# An antibody Fv against an ANTAR domain-containing protein

The target was an ANTAR domain-containing protein from Actinomycetes, possibly a single domain of it. Its site spanned a helical surface from Q53 to F80, rich in acidic residues, and the terminal loop of H82, L83 and W84.

Target sequence: MNDDDQEFVEHWCMQVGTRAVSGSPLLGLAGLCLGHTARRFGHLSDEALALAQSLAARAEVDPSDVDGRALDGLDDVRSFLHLW

Starting heavy and light chains: VH: EVQLQESGPSLVKPSQTLSLTCSVTGDSITSSSYSWIRKFPGNKLEYMGYINYYGITIYHPSLKSRISITRDTSKNQYYLQLNSVTTEDTATYYCARIRNSYWGQGTSVTVSS VL: DIVLTQSPATLSVTPGDSVSLSCRASQSVSNNLHWYQQKSHESPRLLIKYAKHLESGIPSRFSGSGSGTDFTLSINSVETEDFGMYFCQQDFRGPWTFGGGTKLEIK

Modelled complex:
């Protein structure tokens, strides 16, 4: 998998994660996919990192807004990028 | 209910290793991330690092050369090891779960000759 | 490192007063700003998560506001059990940092 594949995945996660309505399972999935992307490629863009944090914050505050997969995604981002 | 409890020595000599244990009940340490935080005289708080649910560790850059966080999942405990301590490491040490507000009660450690 | 600057360092009030405590970040932390209370001989207690969301079990006289770099913790009608230290903390970018604290004390 190359840099073009990562850019495509990040773009789709950004579109879905910023546009899907509250309660959509796509929000949790977007967060989770960012975690998988961080694990596979070892880096994320600043915008993708910010989105992963935003979705996780929403999930922690209200799981009916964003499901818990966004929390798992952020944990993966932090762990595999060696970030806090 | 999740409970955390620190244990270890209250006095350590300079140049020695500070070793602390956090015992966790009410949750498995493999289901979340757990941290060490210290509070210096003068009320300054510092995150020292954490160990995540996979066992991956992240350390504060200023401590990276002398800190180790480990765990024993069979005892549901995780540990702090801080090498080559100085009087500047005198603090109250807390263990805490990262996303929740579960903290141990803290253990006071003095580094003195 | 993101520096969190809390002001004032000390705030002397009478029970019943309403107060605001400030936390300013050296760069944006989005809404990843949390507030803790610590009383003498106790562990820190989470009050507010993500700038404005009250933690379960925390009295409604506590509220939070702000985003980005400027954040405020407000206490409407301070009670005697509210005296102690208040810290802000960010987890937006590592290393995660705390503010220097505001001491809330009786006048």
């Amino acid at each position: 998998m190359n840099d073009d594949d990562q850019e495509f995945v990040e773009h789709w996660c950004m579109q879905v994660g910023t546009r899907a309505v509250s309660g959509s399972p796509l929000l949790g999935l977007a967060g989770l996919c960012l975690g998988h992307t961080a694990r596979r490629f070892g880096h994320l863009s600043d915008e993708a990192l910010a989105l992963a944090q935003s979705l996780a914050a929403r999930a922690e505050v209200d799981p009916s807004d964003v499901d818990g997969r966004a929390l798992d995604g952020l944990d993966d981002v932090r762990s595999f990028l060696h970030l806090w | 209910e999740v409970q955390l409890q620190e244990s270890g020595p209250s006095l350590v000599k300079p140049s020695q290793t500070l070793s602390l244990t956090c015992s966790v009940t009410g949750d498995s340490i493999t289901s979340s991330s757990y941290s060490w935080i210290r509070k210096f005289p003068g009320n300054k708080l510092e995150y020292m690092g954490y160990i995540n649910y996979y066992g991956i560790t992240i350390y504060h850059p200023s401590l990276k050369s002398r800190i180790s966080i480990t765990r024993d999942t069979s005892k549901n405990q995780y540990y702090l090891q801080l090498n080559s301590v100085t009087t500047e490491d005198t603090a109250t040490y807390y263990c805490a779960r990262i996303r929740n507000s579960y903290w141990g009660q803290g253990t006071s450690v003095t580094v003195s000759s | 490192d993101i520096v969190l600057t809390q002001s004032p360092a000390t705030l002397s009030v009478t029970p019943g007063d309403s107060v605001s405590l400030s936390c300013r970040a050296s760069q944006s932390v989005s809404n990843n700003l949390h507030w803790y209370q610590q009383k003498s001989h106790e562990s820190p207690r989470l009050l507010i998560k993500y700038a404005k969301h009250l933690e379960s079990g925390i009295p409604s006289r506590f509220s939070g506001s702000g985003s980005g770099t400027d954040f405020t913790l407000s206490i409407n009608s301070v009670e005697t059990e509210d005296f102690g230290m208040y810290f802000c903390q960010q987890d937006f970018r590592g290393p995660w940092t705390f503010g220097g604290g505001t001491k809330l004390e009786i006048k």

Numbering runs sequentially along each chain, and residues marked heavy or light belong to the binder. All structures and binding effects here were computed, and would need confirming by experiment. Each round was compared with the parent sequence, the best design up to that point.

## Target Q53 and the acidic patch

In round 1, the predicted verdict on light N32->H was greatly improved binding. In CDR-L1, the asparagine had only grazed target R78, whereas histidine packed against target Q53, perhaps because its ring offered more surface. Light R93 also gained a hydrogen bond to Q53, while light W96 lost one to the target W84 backbone. The change was carried forward.

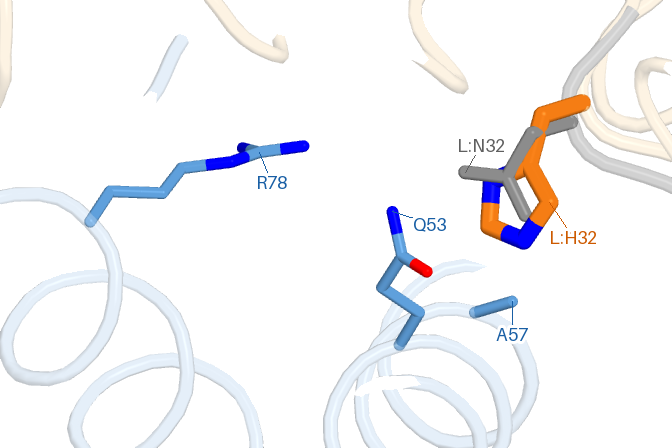
Light N32->H near target Q53, A57 and R78, with the old side chain gray, the new one orange and target residues blue. Only one of the repeated predictions is pictured each time, with dashes for its possible hydrogen bonds; a bond that most other predictions lack is treated as absent in the text.

Relative to the parent sequence, round 2, heavy R99->Y with light P95->S, was predicted to bind far worse. In CDR-H3, the arginine had formed salt bridges with target E60 and D75 and packed against L71. The CDR-L3 proline had rested on target W84. The variant had no reliable pose. Losing the positive charge was a plausible cause, but the two changes could not be separated.

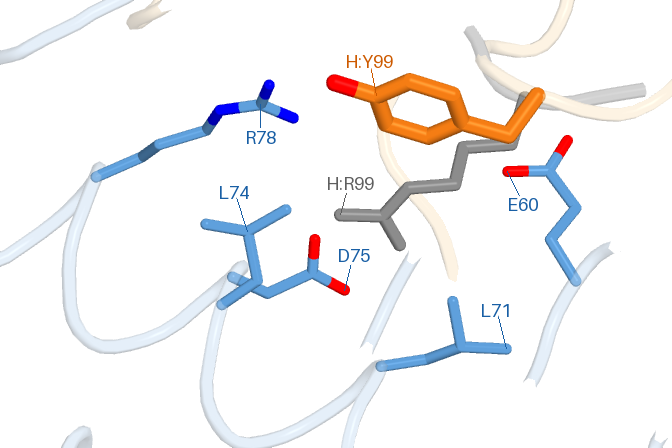
Heavy R99->Y laid onto the parent pose, near target E60, L71, D75 and R78.

Round 3, heavy Y53->K, went down as an improved binder in the predictions. The CDR-H2 tyrosine had packed against target D75 and hydrogen-bonded to D76. Lysine formed a salt bridge with target D72, which likely suited this acidic stretch. Heavy I58 also gained contact with target L83, although light D91 lost a backbone hydrogen bond to R78. This became the parent sequence.

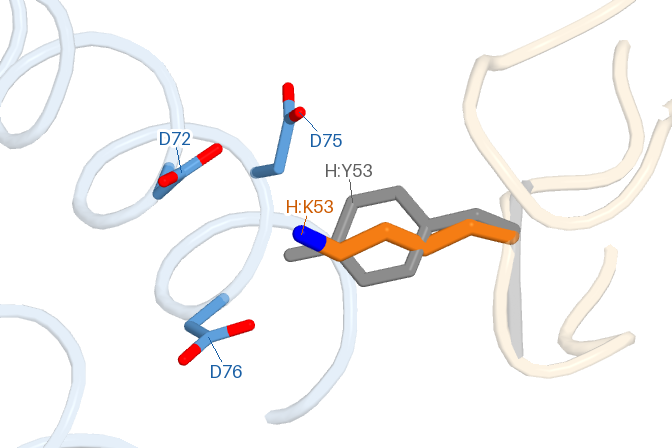
Heavy Y53->K beside target D72, D75 and D76.

With heavy N52->S in round 4, the binder was expected to hold the target far less tightly. The CDR-H2 asparagine had hydrogen-bonded to target S79, and the variant could not be placed with confidence. Serine may have been too short to preserve that bond.

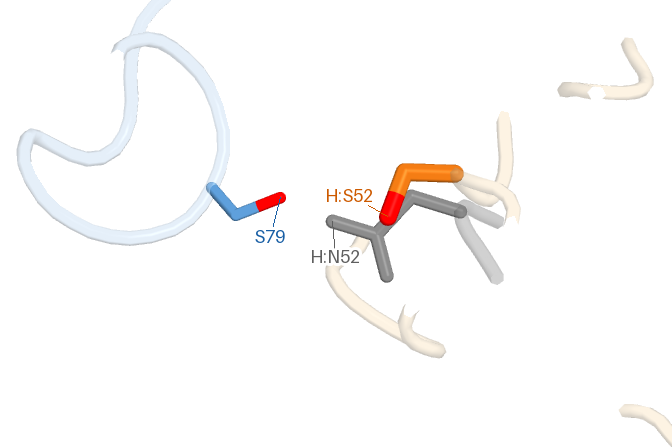
Heavy N52->S laid onto the parent pose, beside target S79.

## CDR-L3 from target Q53 to W84

The computed verdict on round 5, light F92->L with light R93->K, was essentially unchanged binding. Leucine kept the backbone hydrogen bond to target Q53 but lost the ring's packing. Lysine made no lasting contact where arginine had hydrogen-bonded to Q53. Those side-chain contacts therefore seemed dispensable, and the parent sequence stayed.

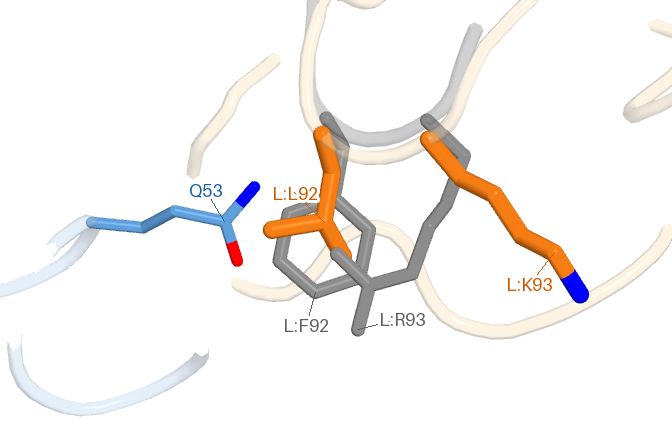
Light F92->L and light R93->K near target Q53.

In round 6, light F92->E was predicted to bind worse than the parent sequence. Glutamate only brushed target Q53, giving up both the packing and the backbone hydrogen bond, and light R93 lost its bond to Q53 too. A negative charge may have disturbed the loop in a way that leucine had not.

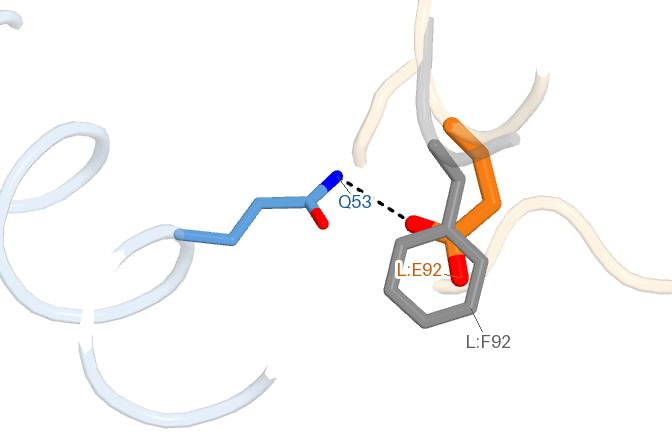
Light F92->E beside target Q53.

Round 7, light W96->Y, was modelled as an impaired binder. Tryptophan had packed against both target R78 and W84. Tyrosine kept W84 and hydrogen-bonded to its backbone, but lost R78, while heavy I58 slipped off target L83. The added bond apparently did not make up for the broader ring.

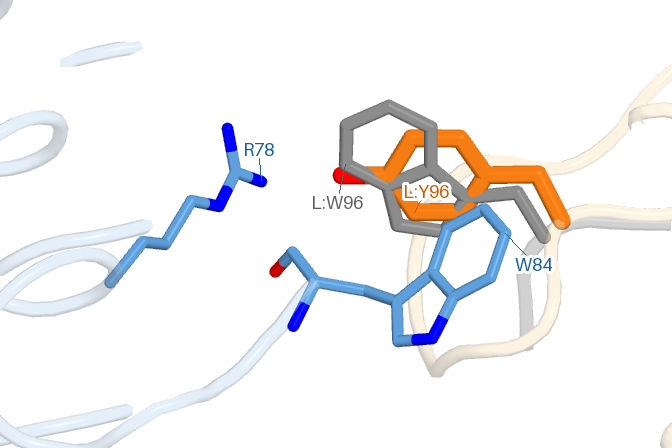
Light W96->Y with target R78 and W84.

## CDR-H2 along the helix and terminal loop

With heavy Y54->T in round 8, the binder was expected to engage the target more weakly. Tyrosine had hydrogen-bonded to target D76 and lain against D76 and S79. Threonine made no stable contact, probably because its hydroxyl sat too near the backbone to reach the helix.

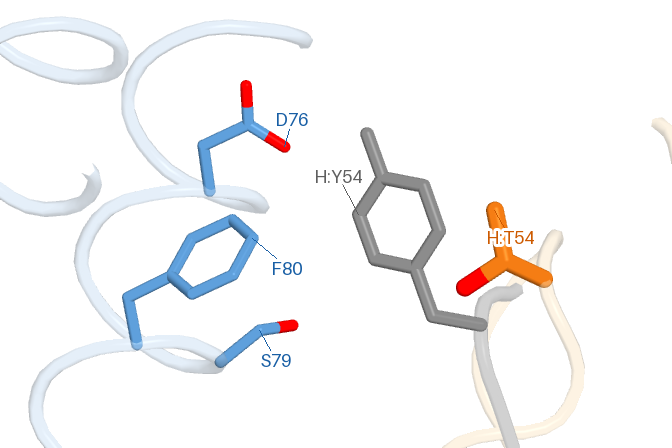
Heavy Y54->T near target D76, S79 and F80.

The predicted verdict on round 9, heavy I58->T with light W96->F, was reduced binding. Isoleucine had touched target H82, L83 and W84, whereas the smaller, polar threonine reached only W84. Phenylalanine kept both of tryptophan's partners, target R78 and W84. New contacts elsewhere, including heavy I56 on target F80, did not offset the loss. The contacts pointed toward heavy 58, but neither change was tested alone.

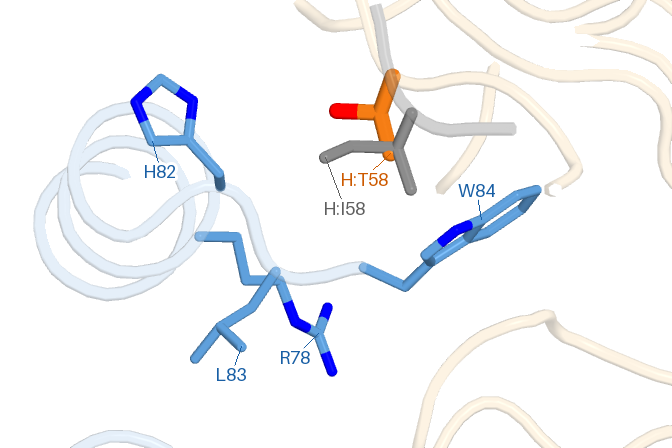
Heavy I58->T among target R78, H82, L83 and W84.

Against the parent sequence, heavy K53->R in round 10 was computed to bind worse. Arginine kept the salt bridge to target D72 and added another to D76, along with packing and a hydrogen bond to the D72 backbone. However, heavy Y50 lost its hydrogen bond to the target L83 backbone, and heavy I58 lost its packing on L83. The bulkier group may have shifted CDR-H2, so that extra local contacts came at a cost nearby.

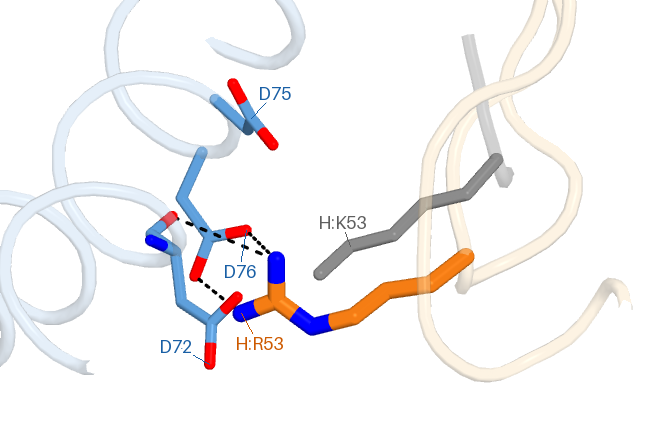
Heavy K53->R beside target D72, D75 and D76.

## Around target W84 and E60

Round 11, light W96->R, was predicted to be a severely impaired binder. Arginine still packed against target W84, but it put a positive charge beside target R78, where the tryptophan ring had lain. Repulsion probably added to the cost of losing the ring.

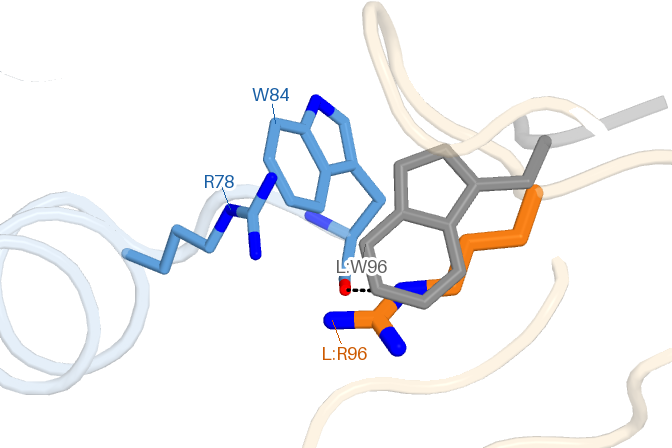
Light W96->R with target R78 and W84.

With light G94->L in round 12, the modelled binder held the target far less well. This CDR-L3 glycine had made only glancing contact with target W84, and the variant yielded no dependable pose. Contacts did not explain the loss, though the loop may have needed glycine's small size or backbone freedom.

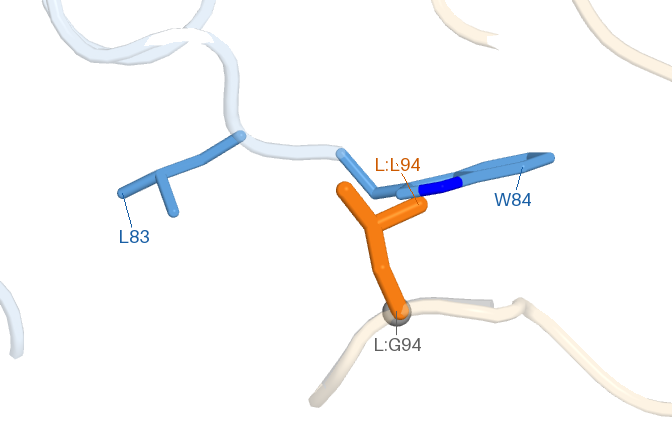
Light G94->L laid onto the parent pose, near target L83 and W84.

The computed verdict on round 13, heavy K53->Y with light Y50->L, was greatly reduced binding. Restoring tyrosine at heavy 53 traded the salt bridge with target D72 for packing there and a hydrogen bond to D76. In CDR-L2, leucine still packed against target A57 and E60, but lost V61 and the hydrogen bond to E60. Heavy Y54 also lost its bond to target D76. Round 3 suggested that the reversal explained part of the drop, and the light change may have added to it.

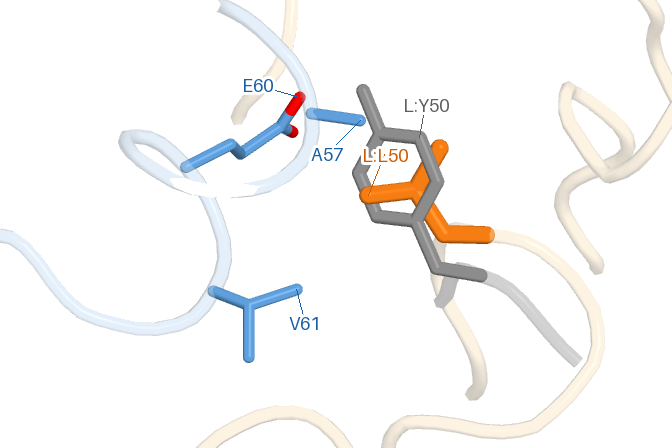
Light Y50->L beside target A57, E60 and V61.

In round 14, light P95->G was predicted to bind worse than the parent sequence. Proline had packed against target W84, which glycine scarcely reached. Heavy H60 and P61 gained contact with W84, while heavy Y50 lost it. Removing the rigid ring probably loosened the fit around this tryptophan.

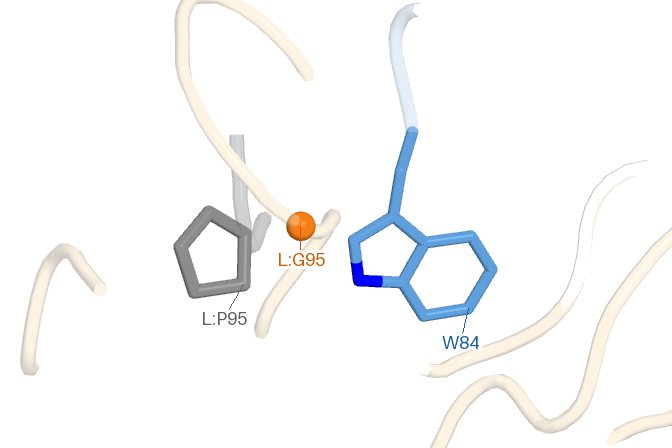
Light P95->G beside target W84.

## The light chain near target Q53 and R78

Round 15, light D91->N with light F92->L, came out as an improved binder in the predictions. Aspartate had grazed target Q53 and R78, and asparagine grazed only R78. Leucine again kept the backbone hydrogen bond to Q53 without the packing, and light R93 lost its bond to Q53. The contacts did not explain the gain. Removing a negative charge facing an acidic target may have helped, but light D91->N was never isolated. Both changes were carried forward.

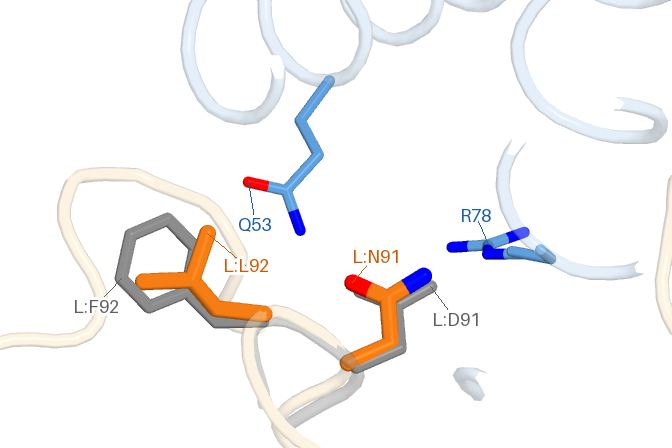
Light D91->N and light F92->L near target Q53 and R78.

With light S30->T in round 16, the binder was expected to bind about as before. Neither residue at this CDR-L1 position made lasting contact with the target, so the extra methyl group likely mattered little. The parent sequence was retained.

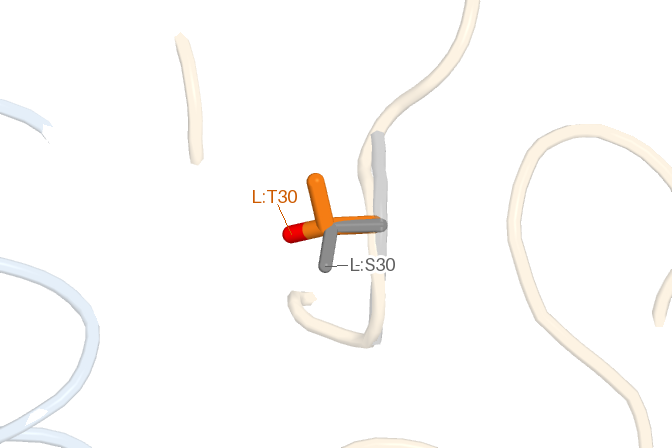
Light S30->T, with no target residue close enough to draw.

The predicted verdict on round 17, light W96->L, was greatly reduced binding. Leucine kept contact with target W84 but lost R78, and heavy Y54 came away from target S79. A backbone hydrogen bond from light N91 to target R78 did not compensate. A small aliphatic side chain seemed unable to replace the broad aromatic face.

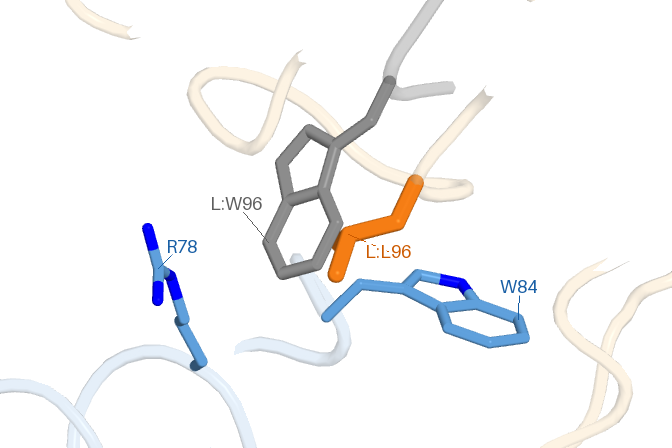
Light W96->L with target R78 and W84.

## The whole interface

The best design came from round 15 and carried heavy Y53->K with light N32->H, D91->N and F92->L. It was predicted to bind far better than the start, with a confidently modelled interface.

Final sequence: VH: EVQLQESGPSLVKPSQTLSLTCSVTGDSITSSSYSWIRKFPGNKLEYMGYINKYGITIYHPSLKSRISITRDTSKNQYYLQLNSVTTEDTATYYCARIRNSYWGQGTSVTVSS VL: DIVLTQSPATLSVTPGDSVSLSCRASQSVSNHLHWYQQKSHESPRLLIKYAKHLESGIPSRFSGSGSGTDFTLSINSVETEDFGMYFCQQNLRGPWTFGGGTKLEIK

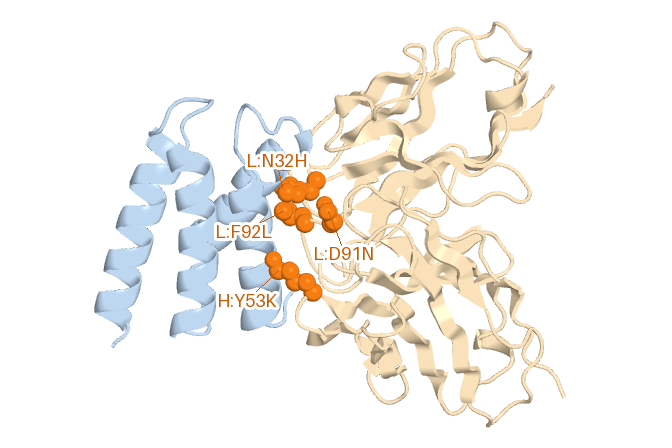
The final complex, with the target pale blue, the binder pale orange and side chains that differ from the start as orange spheres.

At the acidic patch, the predictions favored lysine at heavy 53, which finally bridged target D72 and D75, over tyrosine or arginine. They also favored keeping heavy N52 for target S79 and heavy Y54 for D76. Heavy R99 on target D75 and light Y50 on E60 looked worth keeping, though each was changed only in a pair.

Target W84 sat among heavy Y47, Y50 and I58 and light P95 and W96. Here the predictions favored aromatic and hydrophobic side chains, especially tryptophan at light 96 spanning target R78 and W84, and a loop that kept light G94 and P95. Near target Q53, they favored histidine at light 32 and the neutral pair light N91 and L92.

The predictions disfavored a positive charge at light 96, a negative one at light 92, bulk at light 94, and shorter side chains at heavy 52 and 54 or light 95 and 96.